The starting design is a 93-residue minibinder with no reliably predicted position on its target, a stress-response A/B barrel domain-containing protein from Trypanosomatidae. All structures and outcomes here are computed rather than measured, so they are plausible predictions that remain untested.

Target sequence: MESDKVTPGGESHQKSLNPHTNSVCHCEHLKLKEPLQIGEVRELLKQVRASVPGLIEIHLGENMNICAGKPDATGGSTHALFSRHRNAHYLKIYYTHPARVNLMNKLMSKAERPAAVVDFVNIVSKL

Starting design: MKVHKINEDGDVLIVRKGGKIELEPPPDSREELAEKLRKGWKEVFGTDFSDLDLTDDDLRRMNYAIVFLYVKNNPEYTSEDLKEVEAQSRDFD

The predicted pose of the binder on its target:
């Protein structure tokens, strides 16, 4: 048996960032030409939550610029859509899921540009 | 485990070979239901769940998605039928 010289943060840290064994976050920044119709969007989000396996949470909201007085670091983004999934496989299921497609069709019909997308595992997450 | 009912008898929708969706009595076991849902989902949406441990909540969500699509796209059902299916979605929140 090889003597184990695993550094406390090395191999364990890499394992804690593996998107196939940890939850993954899917974050989209949107620049929409007009406000969302809240009632319609709520129903679309409800269908996503009701029908997408492995979805932990999903949030859609306006960019509120809460940190007033700072330069706009969003590049003019007006909304954000965030979701968290049990692992990368479940994110892929969500990405092609009809409920997500319906939501995105509504959002992107109002978009001035393609969504800016980031997928990540929380650096300190062990779940 | 709770699955969405299509009628008073508790029938569920099963995806057949070629993507055809039919009503059947619910299978006797959770494991059989999960297998039917895995196969049906792959036939309709192409997604492979074979390497994943599906929870009861996952199975309910998969079943709801299949039921919703079937009722929405099947001319034998009305907008009132679709509203009844949508009302069941509140049980997942």
């Amino acid at each position: 048996m090889e003597s184990d010289k695993v550094t406390p943060g090395g191999e364990s840290h890499q394992k804690s960032l593996n998107p196939h064994t940890n939850s993954v976050c899917h974050c989209e920044h949107l620049k929409l030409k007009e406000p969302l119709q809240i009632g319609e969007v709520r129903e679309l989000l409800k269908q996503v939550r009701a029908s997408v396996p492995g979805l932990i949470e999903i949030h859609l909201g306006e960019n509120m610029n809460i940190c007033a007085g700072k330069p706009d670091a969003t590049g003019g983004s007006t909304h954000a859509l965030f979701s968290r999934h049990r692992n990368a496989h479940y994110l892929k299921i969500y990405y092609t899921h009809p409920a997500r497609v319906n939501l995105m069709n509504k959002l992107m019909s109002k978009a001035e540009r393609p969504a800016a997308v980031v997928d990540f595992v929380n650096i300190v997450s062990k779940l | 485990m709770k699955v969405h009912k299509i009628n008073e008898d508790g029938d569920v929708l099963i995806v057949r070979k070629g993507g055809k969706i039919e009503l059947e009595p619910p299978p006797d076991s959770r494991e059989e239901l999960a297998e039917k849902l895995r196969k049906g989902w792959k036939e309709v949406f192409g997604t492979d769940f074979s390497d994943l441990d599906l929870t009861d909540d996952d199975l309910r969500r998969m079943n709801y998605a299949i039921v919703f699509l079937y009722v929405k796209n099947n001319p034998e059902y009305t907008s009132e039928d679709l509203k009844e299916v949508e009302a069941q979605s509140r049980d997942f929140d």

Each step makes one edit to the working design, the best variant up to that point, and is judged against it.

## Step 1: F49L

F49L, in a binder loop, improves predicted binding. With Phe49 the binder has no dependable placement, while with Leu49 it settles so that this side chain rests against target Ile93. Two branched aliphatic side chains make a natural hydrophobic pair, and leucine may fit here more easily than a rigid ring. F49L enters the working design.

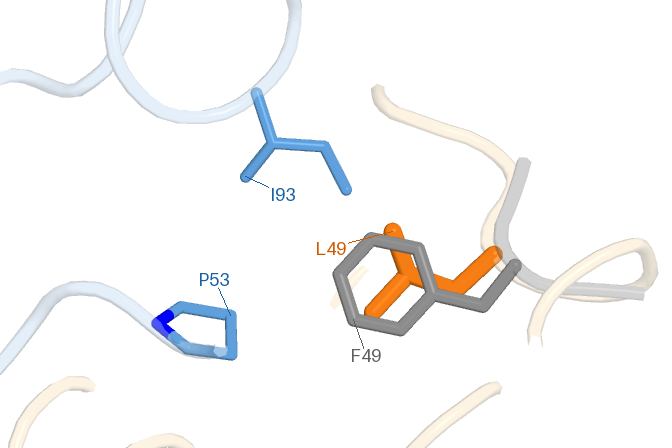
F49L near target Pro53 and Ile93, with the old side chain in gray, the new one in orange and target residues in blue. Each close-up shows one of several predicted models, with close polar atoms joined by dashes; the text counts only contacts that most of the models share.

## Step 2: F45G

With F45G in binder helix 1, predicted affinity decreases sharply. Phe45 lies against target Pro98, and without it the model cannot place the binder with confidence. Glycine removes a favorable pairing of aromatic and proline rings and may also loosen the helix. Phe45 stays.

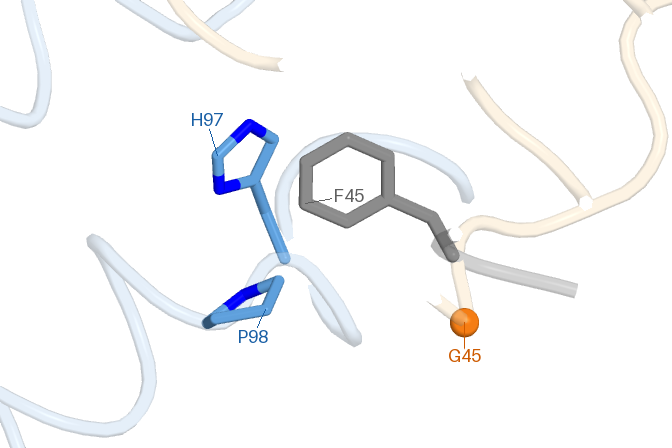
F45G laid onto the earlier design's pose, beside target His97 and Pro98.

## Step 3: D58G

D58G, in binder helix 2, greatly reduces predicted binding. Asp58 forms a salt bridge with target Arg86, hydrogen-bonds to the target's Gly54 backbone and Tyr90, and touches its Pro53 and Tyr90. The glycine variant has no reliable pose, probably because one carboxylate ties together several parts of the site. The edit is dropped.

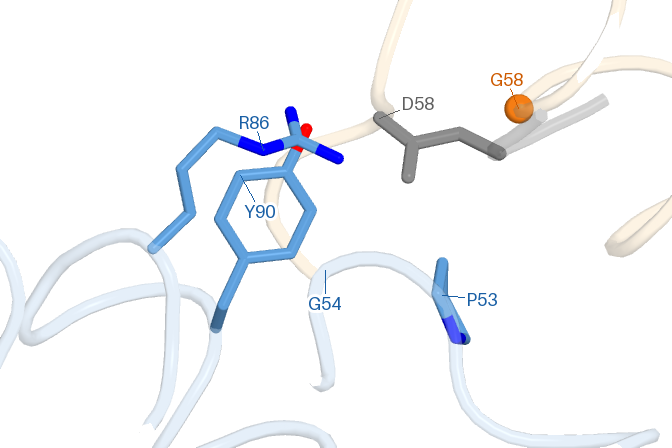
D58G laid onto the earlier pose, with target Pro53, Gly54, Arg86 and Tyr90.

## Step 4: L69E

Predicted affinity increases with L69E in binder helix 2. Leu69 makes no consistent contact, whereas Glu69 reaches target Pro98. Binder Arg61 also gains contact with target Ser51 and hydrogen bonds to the backbone of target Val52 and Leu55. No salt bridge appears for the glutamate, so the benefit may come from a better-seated helix. L69E is carried forward with F49L.

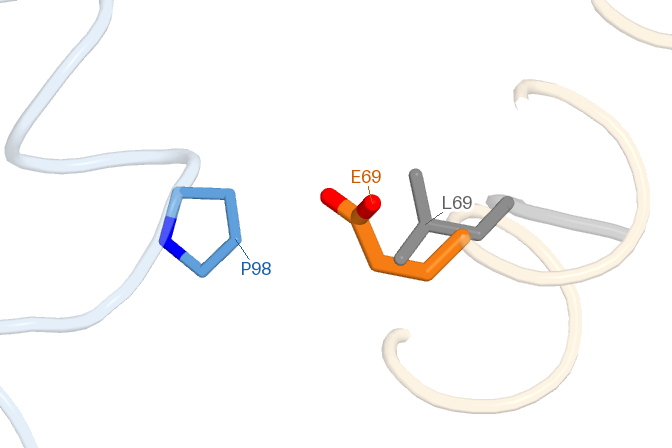
L69E beside target Pro98.

## Step 5: L49F

L49F restores the binder's original loop residue, and predicted binding is reduced. Both side chains meet target Ile93, but with phenylalanine, binder Arg61 loses its contact with target Ser51. The larger ring may shift the binder enough to disturb packing elsewhere. This agrees with step 1, and Leu49 remains.

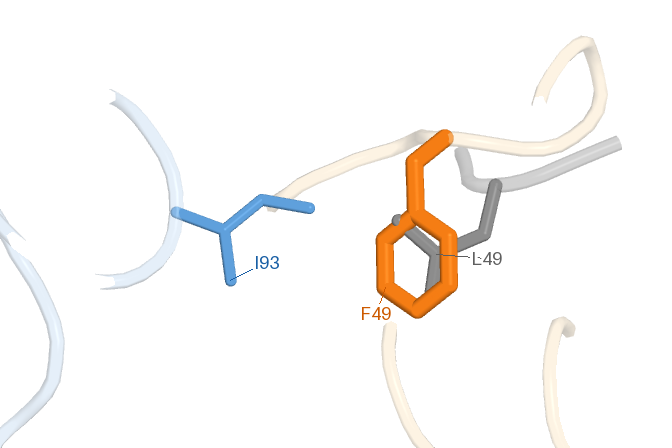
L49F next to target Ile93.

## Step 6: R61Y

R61Y in binder helix 2 brings a large decrease in predicted affinity. Arg61 hydrogen-bonds to the backbone of target Arg49, Val52 and Leu55 while lying along the target from Ala50 to Pro53. With tyrosine, no dependable arrangement emerges. A single hydroxyl on a stiff ring probably cannot replace a guanidinium group that donates to several carbonyls at once. Arg61 is retained.

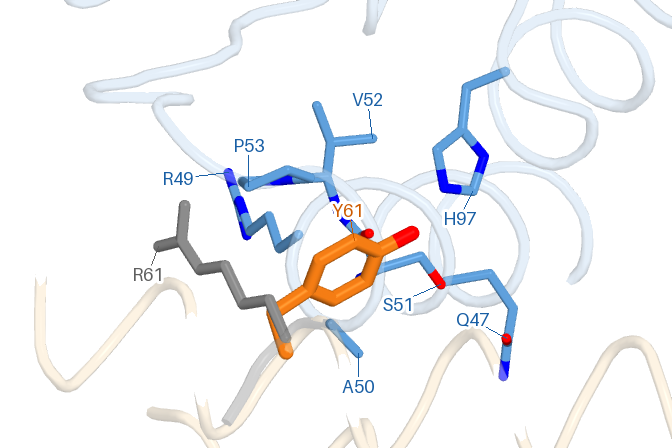
R61Y laid onto the earlier pose, with target Gln47, Arg49 through Pro53, and His97.

## Step 7: D58Q

Predicted binding is strongly reduced by D58Q in binder helix 2. Aspartate's links to target Gly54, Arg86 and Tyr90 give way to an uncertain pose. Glutamine can still form hydrogen bonds, but it is neutral and longer. Together with the glycine result, this suggests that the site needs aspartate's charge, its short reach or both. Asp58 stays.

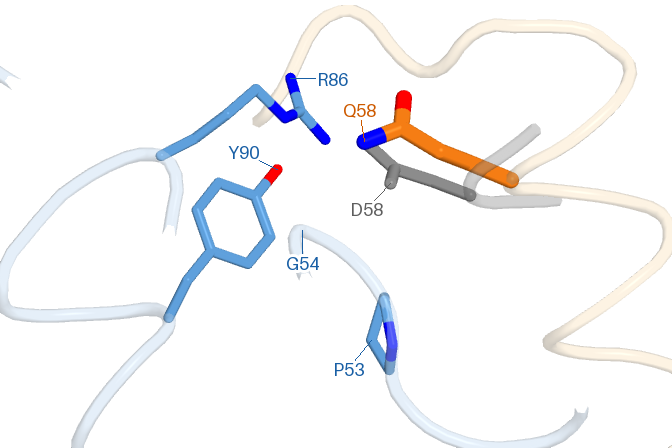
D58Q laid onto the earlier pose, among target Pro53, Gly54, Arg86 and Tyr90.

## Step 8: W41V

After W41V in binder helix 1, predicted affinity decreases steeply. Trp41 spans target Pro53 and His97, and the valine variant cannot be placed reliably. Valine is hydrophobic too, but it is probably too small to bridge two separate target loops as the broad indole does. The working design keeps Trp41.

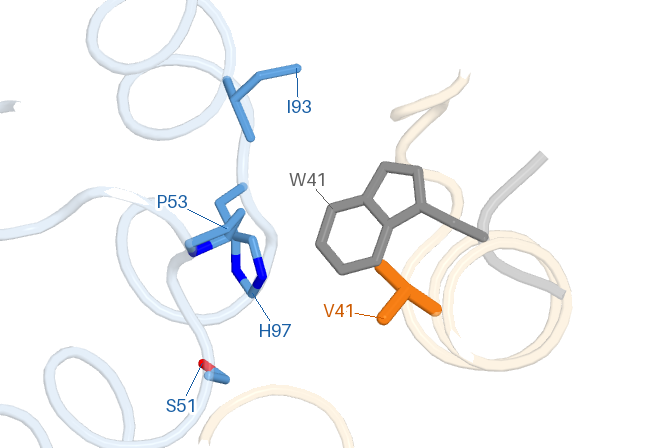
W41V with target Ser51, Pro53, Ile93 and His97.

## Step 9: Y64M

Y64M, in binder helix 2, reduces predicted binding by a wide margin. Tyr64 hydrogen-bonds to target Gln47 and covers both that residue and target Ala50. Methionine only grazes Ala50. This patch of target helix seems to suit a flat ring with a polar tip, and methionine offers neither. The edit is set aside.

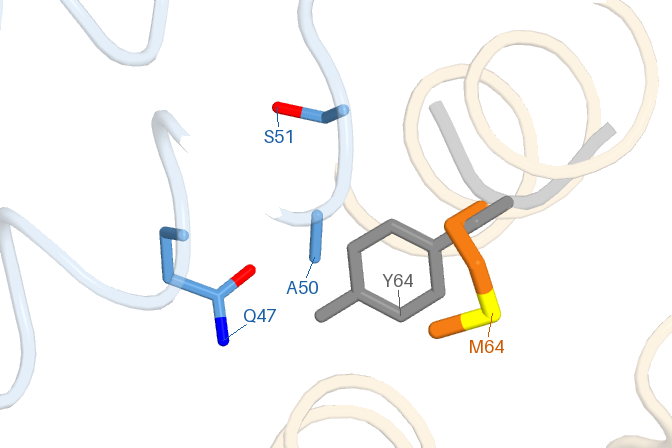
Y64M facing target Gln47, Ala50 and Ser51.

## Step 10: S89R

S89R, in the loop near the binder's C-terminus, increases predicted affinity. Ser89 hardly reaches target Ala50. Arg89 forms a salt bridge with target Glu43, hydrogen-bonds to target Gln47 and lies across target Lys46 and Ala50. Its length and positive tip appear well matched to this helix face.

Elsewhere, the backbone of binder Asp53 gains a hydrogen bond to target Arg86 and binder Phe92 meets target Arg49, although binder Arg61 loses its bond to the target's Val52 backbone. S89R joins F49L and L69E in the working design.

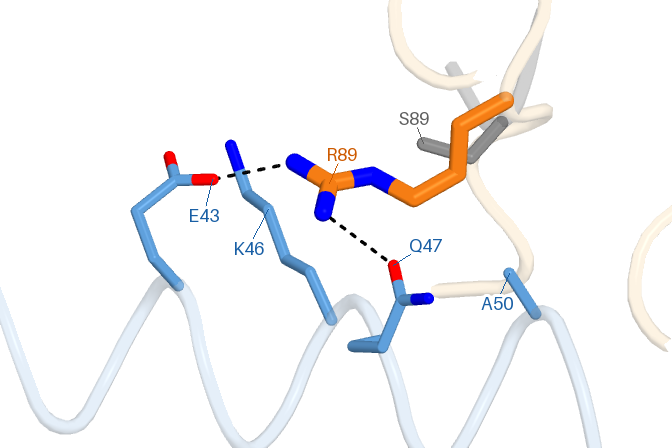
S89R alongside target Glu43, Lys46, Gln47 and Ala50.

## Step 11: A65N

With A65N in binder helix 2, predicted binding is greatly reduced. The methyl group of Ala65 sits against target Ser51, and asparagine leaves the binder without a settled position. There is probably too little room at this close approach for a larger side chain. Ala65 is kept.

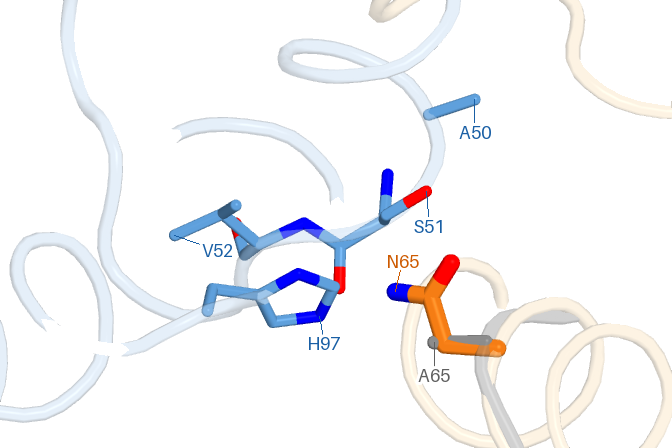
A65N laid onto the earlier pose, near target Ala50, Ser51, Val52 and His97.

## Step 12: R90I

R90I, in the binder's C-terminal loop, leaves predicted binding essentially unchanged. Either side chain merely brushes target Ala50, which may explain why such different chemistry is tolerated. Binder Arg61 loses its hydrogen bond to the target's Leu55 backbone without an evident net cost. The edit is not adopted.

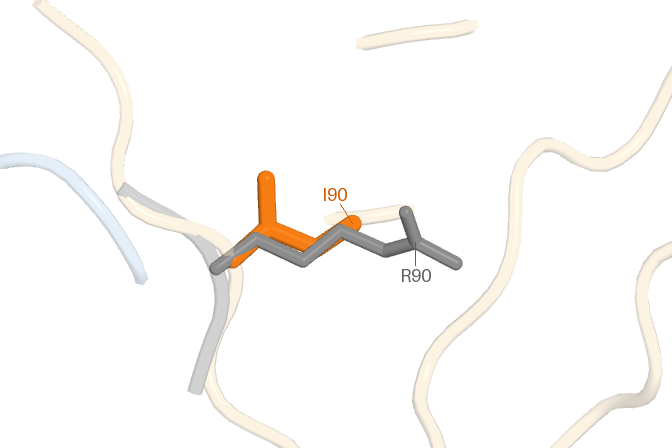
R90I, with no target residue close enough to be drawn.

## Step 13: L52M

Predicted affinity holds about level with the binder loop edit L52M. Methionine rests on target His89 and Tyr90 just as leucine does. The two are similar in size and hydrophobicity, and these target rings seem to accept either shape. Leu52 stays in the working design.

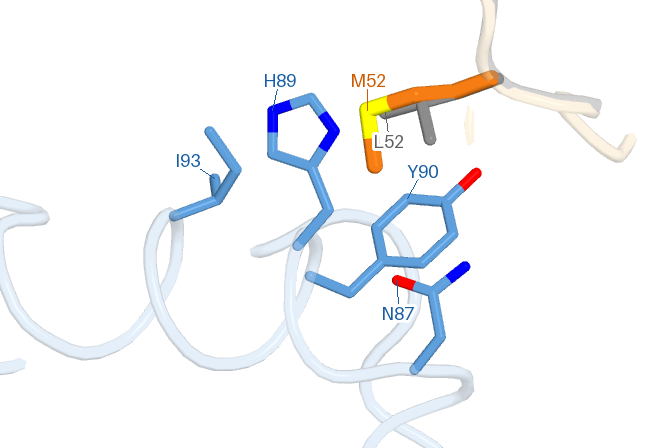
L52M with target Asn87, His89, Tyr90 and Ile93.

## Step 14: L52F

L52F puts a ring at the same loop position, and predicted binding is about unchanged. Phe52 keeps leucine's contacts with target His89 and Tyr90 and also reaches target Ile93. The added contact brings no clear gain, which suggests that leucine already covers this patch adequately. It is not carried forward.

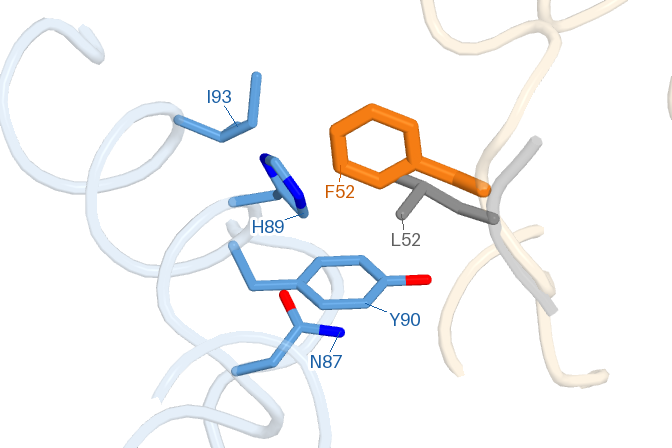
L52F beside target Asn87, His89, Tyr90 and Ile93.

## Step 15: A65L

A65L in binder helix 2 sharply decreases predicted affinity. Alanine's contact with target Ser51 gives way to a complex that the model cannot resolve confidently. Leucine is nonpolar and favors helices, yet it fares badly just as asparagine does, so size is the likeliest shared problem. Ala65 remains.

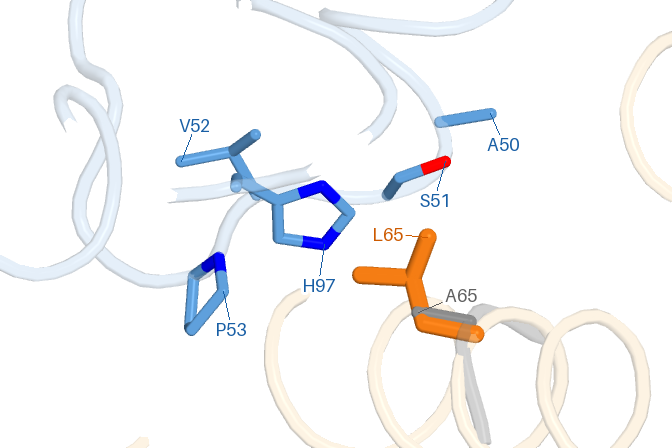
A65L laid onto the earlier pose, with target Ala50 through Pro53 and His97.

## Step 16: R89E

R89E reverses a charge in the binder's C-terminal loop and reduces predicted binding. Arg89 engages target Glu43, Lys46, Gln47 and Ala50, while glutamate holds no lasting contact. The salt bridge is gone, and repulsion from target Glu43 may keep the new side chain away. Arg89 is retained.

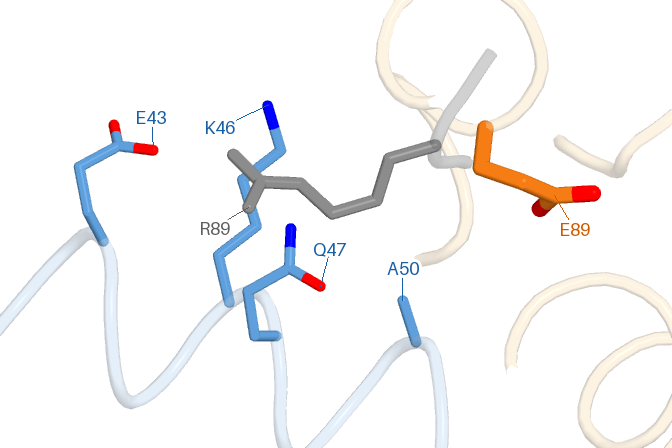
R89E near target Glu43, Lys46, Gln47 and Ala50.

## Step 17: W41H

Predicted affinity decreases greatly with W41H in binder helix 1. Histidine still touches target His97 and adds a hydrogen bond to it, but loses tryptophan's contact with target Pro53.

The interface also rearranges: binder Phe45, Leu49 and Asp51 pick up target Ser51, Pro53 and His89, respectively. Meanwhile, binder Arg61 loses its packing against target Ser51 and Val52 and its bond to the target's Leu55 backbone. As with valine, a smaller side chain seems unable to stand in for the indole, and the new contacts do not compensate. Trp41 stays.

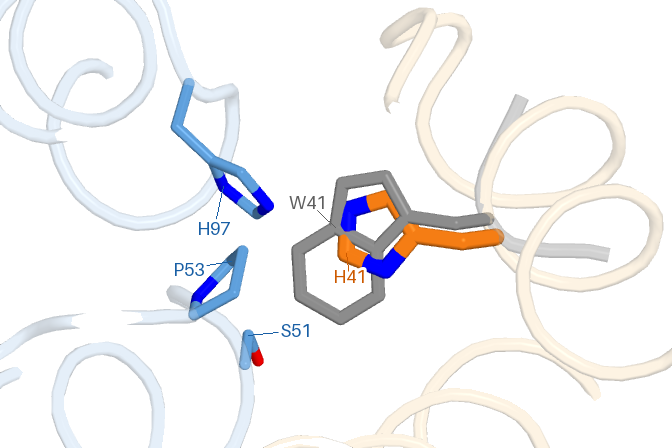
W41H with the old binder laid onto the new pose, near target Ser51, Pro53 and His97.

## Step 18: T55N

T55N, in a binder loop, makes no appreciable difference to predicted binding. Threonine and asparagine are both small and polar, and each only skims target Arg86, consistent with a peripheral position. Binder Asp58 gains packing against target Tyr90 without a clear benefit. The working design keeps Thr55.

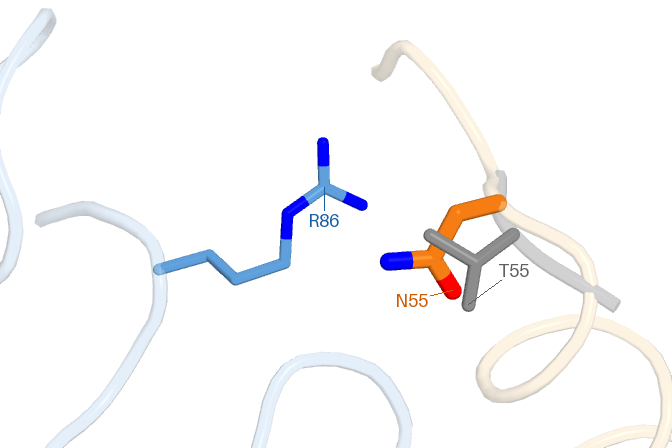
T55N next to target Arg86.

## Step 19: Y64I

With Y64I in binder helix 2, predicted binding is severely reduced. Tyrosine's hydrogen bond to target Gln47 and its packing on target Gln47 and Ala50 give way to an unreliable pose. As with methionine, hydrophobicity alone appears insufficient, though neither variant separates the ring's contribution from the hydroxyl's. Tyr64 is kept.

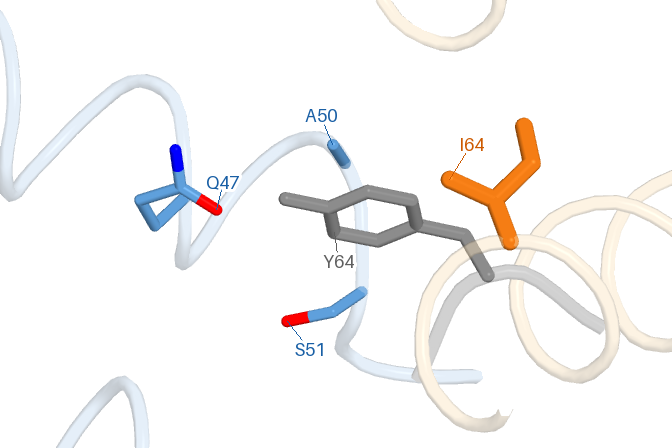
Y64I with target Gln47, Ala50 and Ser51.

## The resulting design and what the target favors

The best design overall is F49L+L69E+S89R. Its predicted binding is greatly improved over the start, and its interface is modelled with confidence.

Final sequence: MKVHKINEDGDVLIVRKGGKIELEPPPDSREELAEKLRKGWKEVFGTDLSDLDLTDDDLRRMNYAIVFEYVKNNPEYTSEDLKEVEAQRRDFD

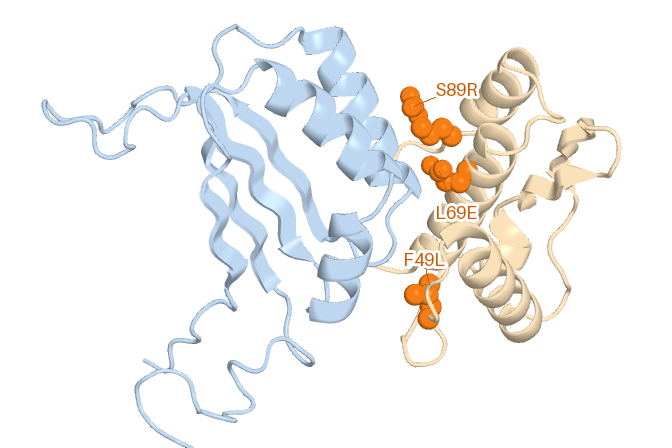
The whole final complex, with the target in pale blue, the binder in pale orange and the side chains of F49L+L69E+S89R as orange spheres.

The predictions favor a binder whose helix 2 holds the target stretch from Gln47 to Leu55. On that helix, Asp58 supplies a short, negative side chain for target Arg86 and the Gly54 backbone, and Arg61 donates hydrogen bonds to the target backbone. Binder Tyr64 offers a polar-tipped ring to target Gln47, and binder Ala65 stays small opposite target Ser51. Binder Met62 also touches target Pro53, but its importance is untested. At binder position 69, near target Pro98, glutamate is preferred to leucine.

On binder helix 1, the predictions favor large aromatics: Trp41 across target Pro53 and His97, and Phe45 against target His97 and Pro98. In the binder loops, they prefer leucine to phenylalanine at position 49, facing target Ile93, and a long, positive arginine at position 89, facing target Glu43. Binder Phe92 and Asp93 add packing and a salt bridge at target Arg49, though neither is varied here.

Binder position 52 accepts leucine, methionine or phenylalanine, and positions 55 and 90 tolerate the edits tried. To preserve predicted affinity, avoid shrinking the binder's aromatics at 41, 45 and 64, replacing its Asp58 or Arg61, enlarging its Ala65, or putting a negative charge at its position 89.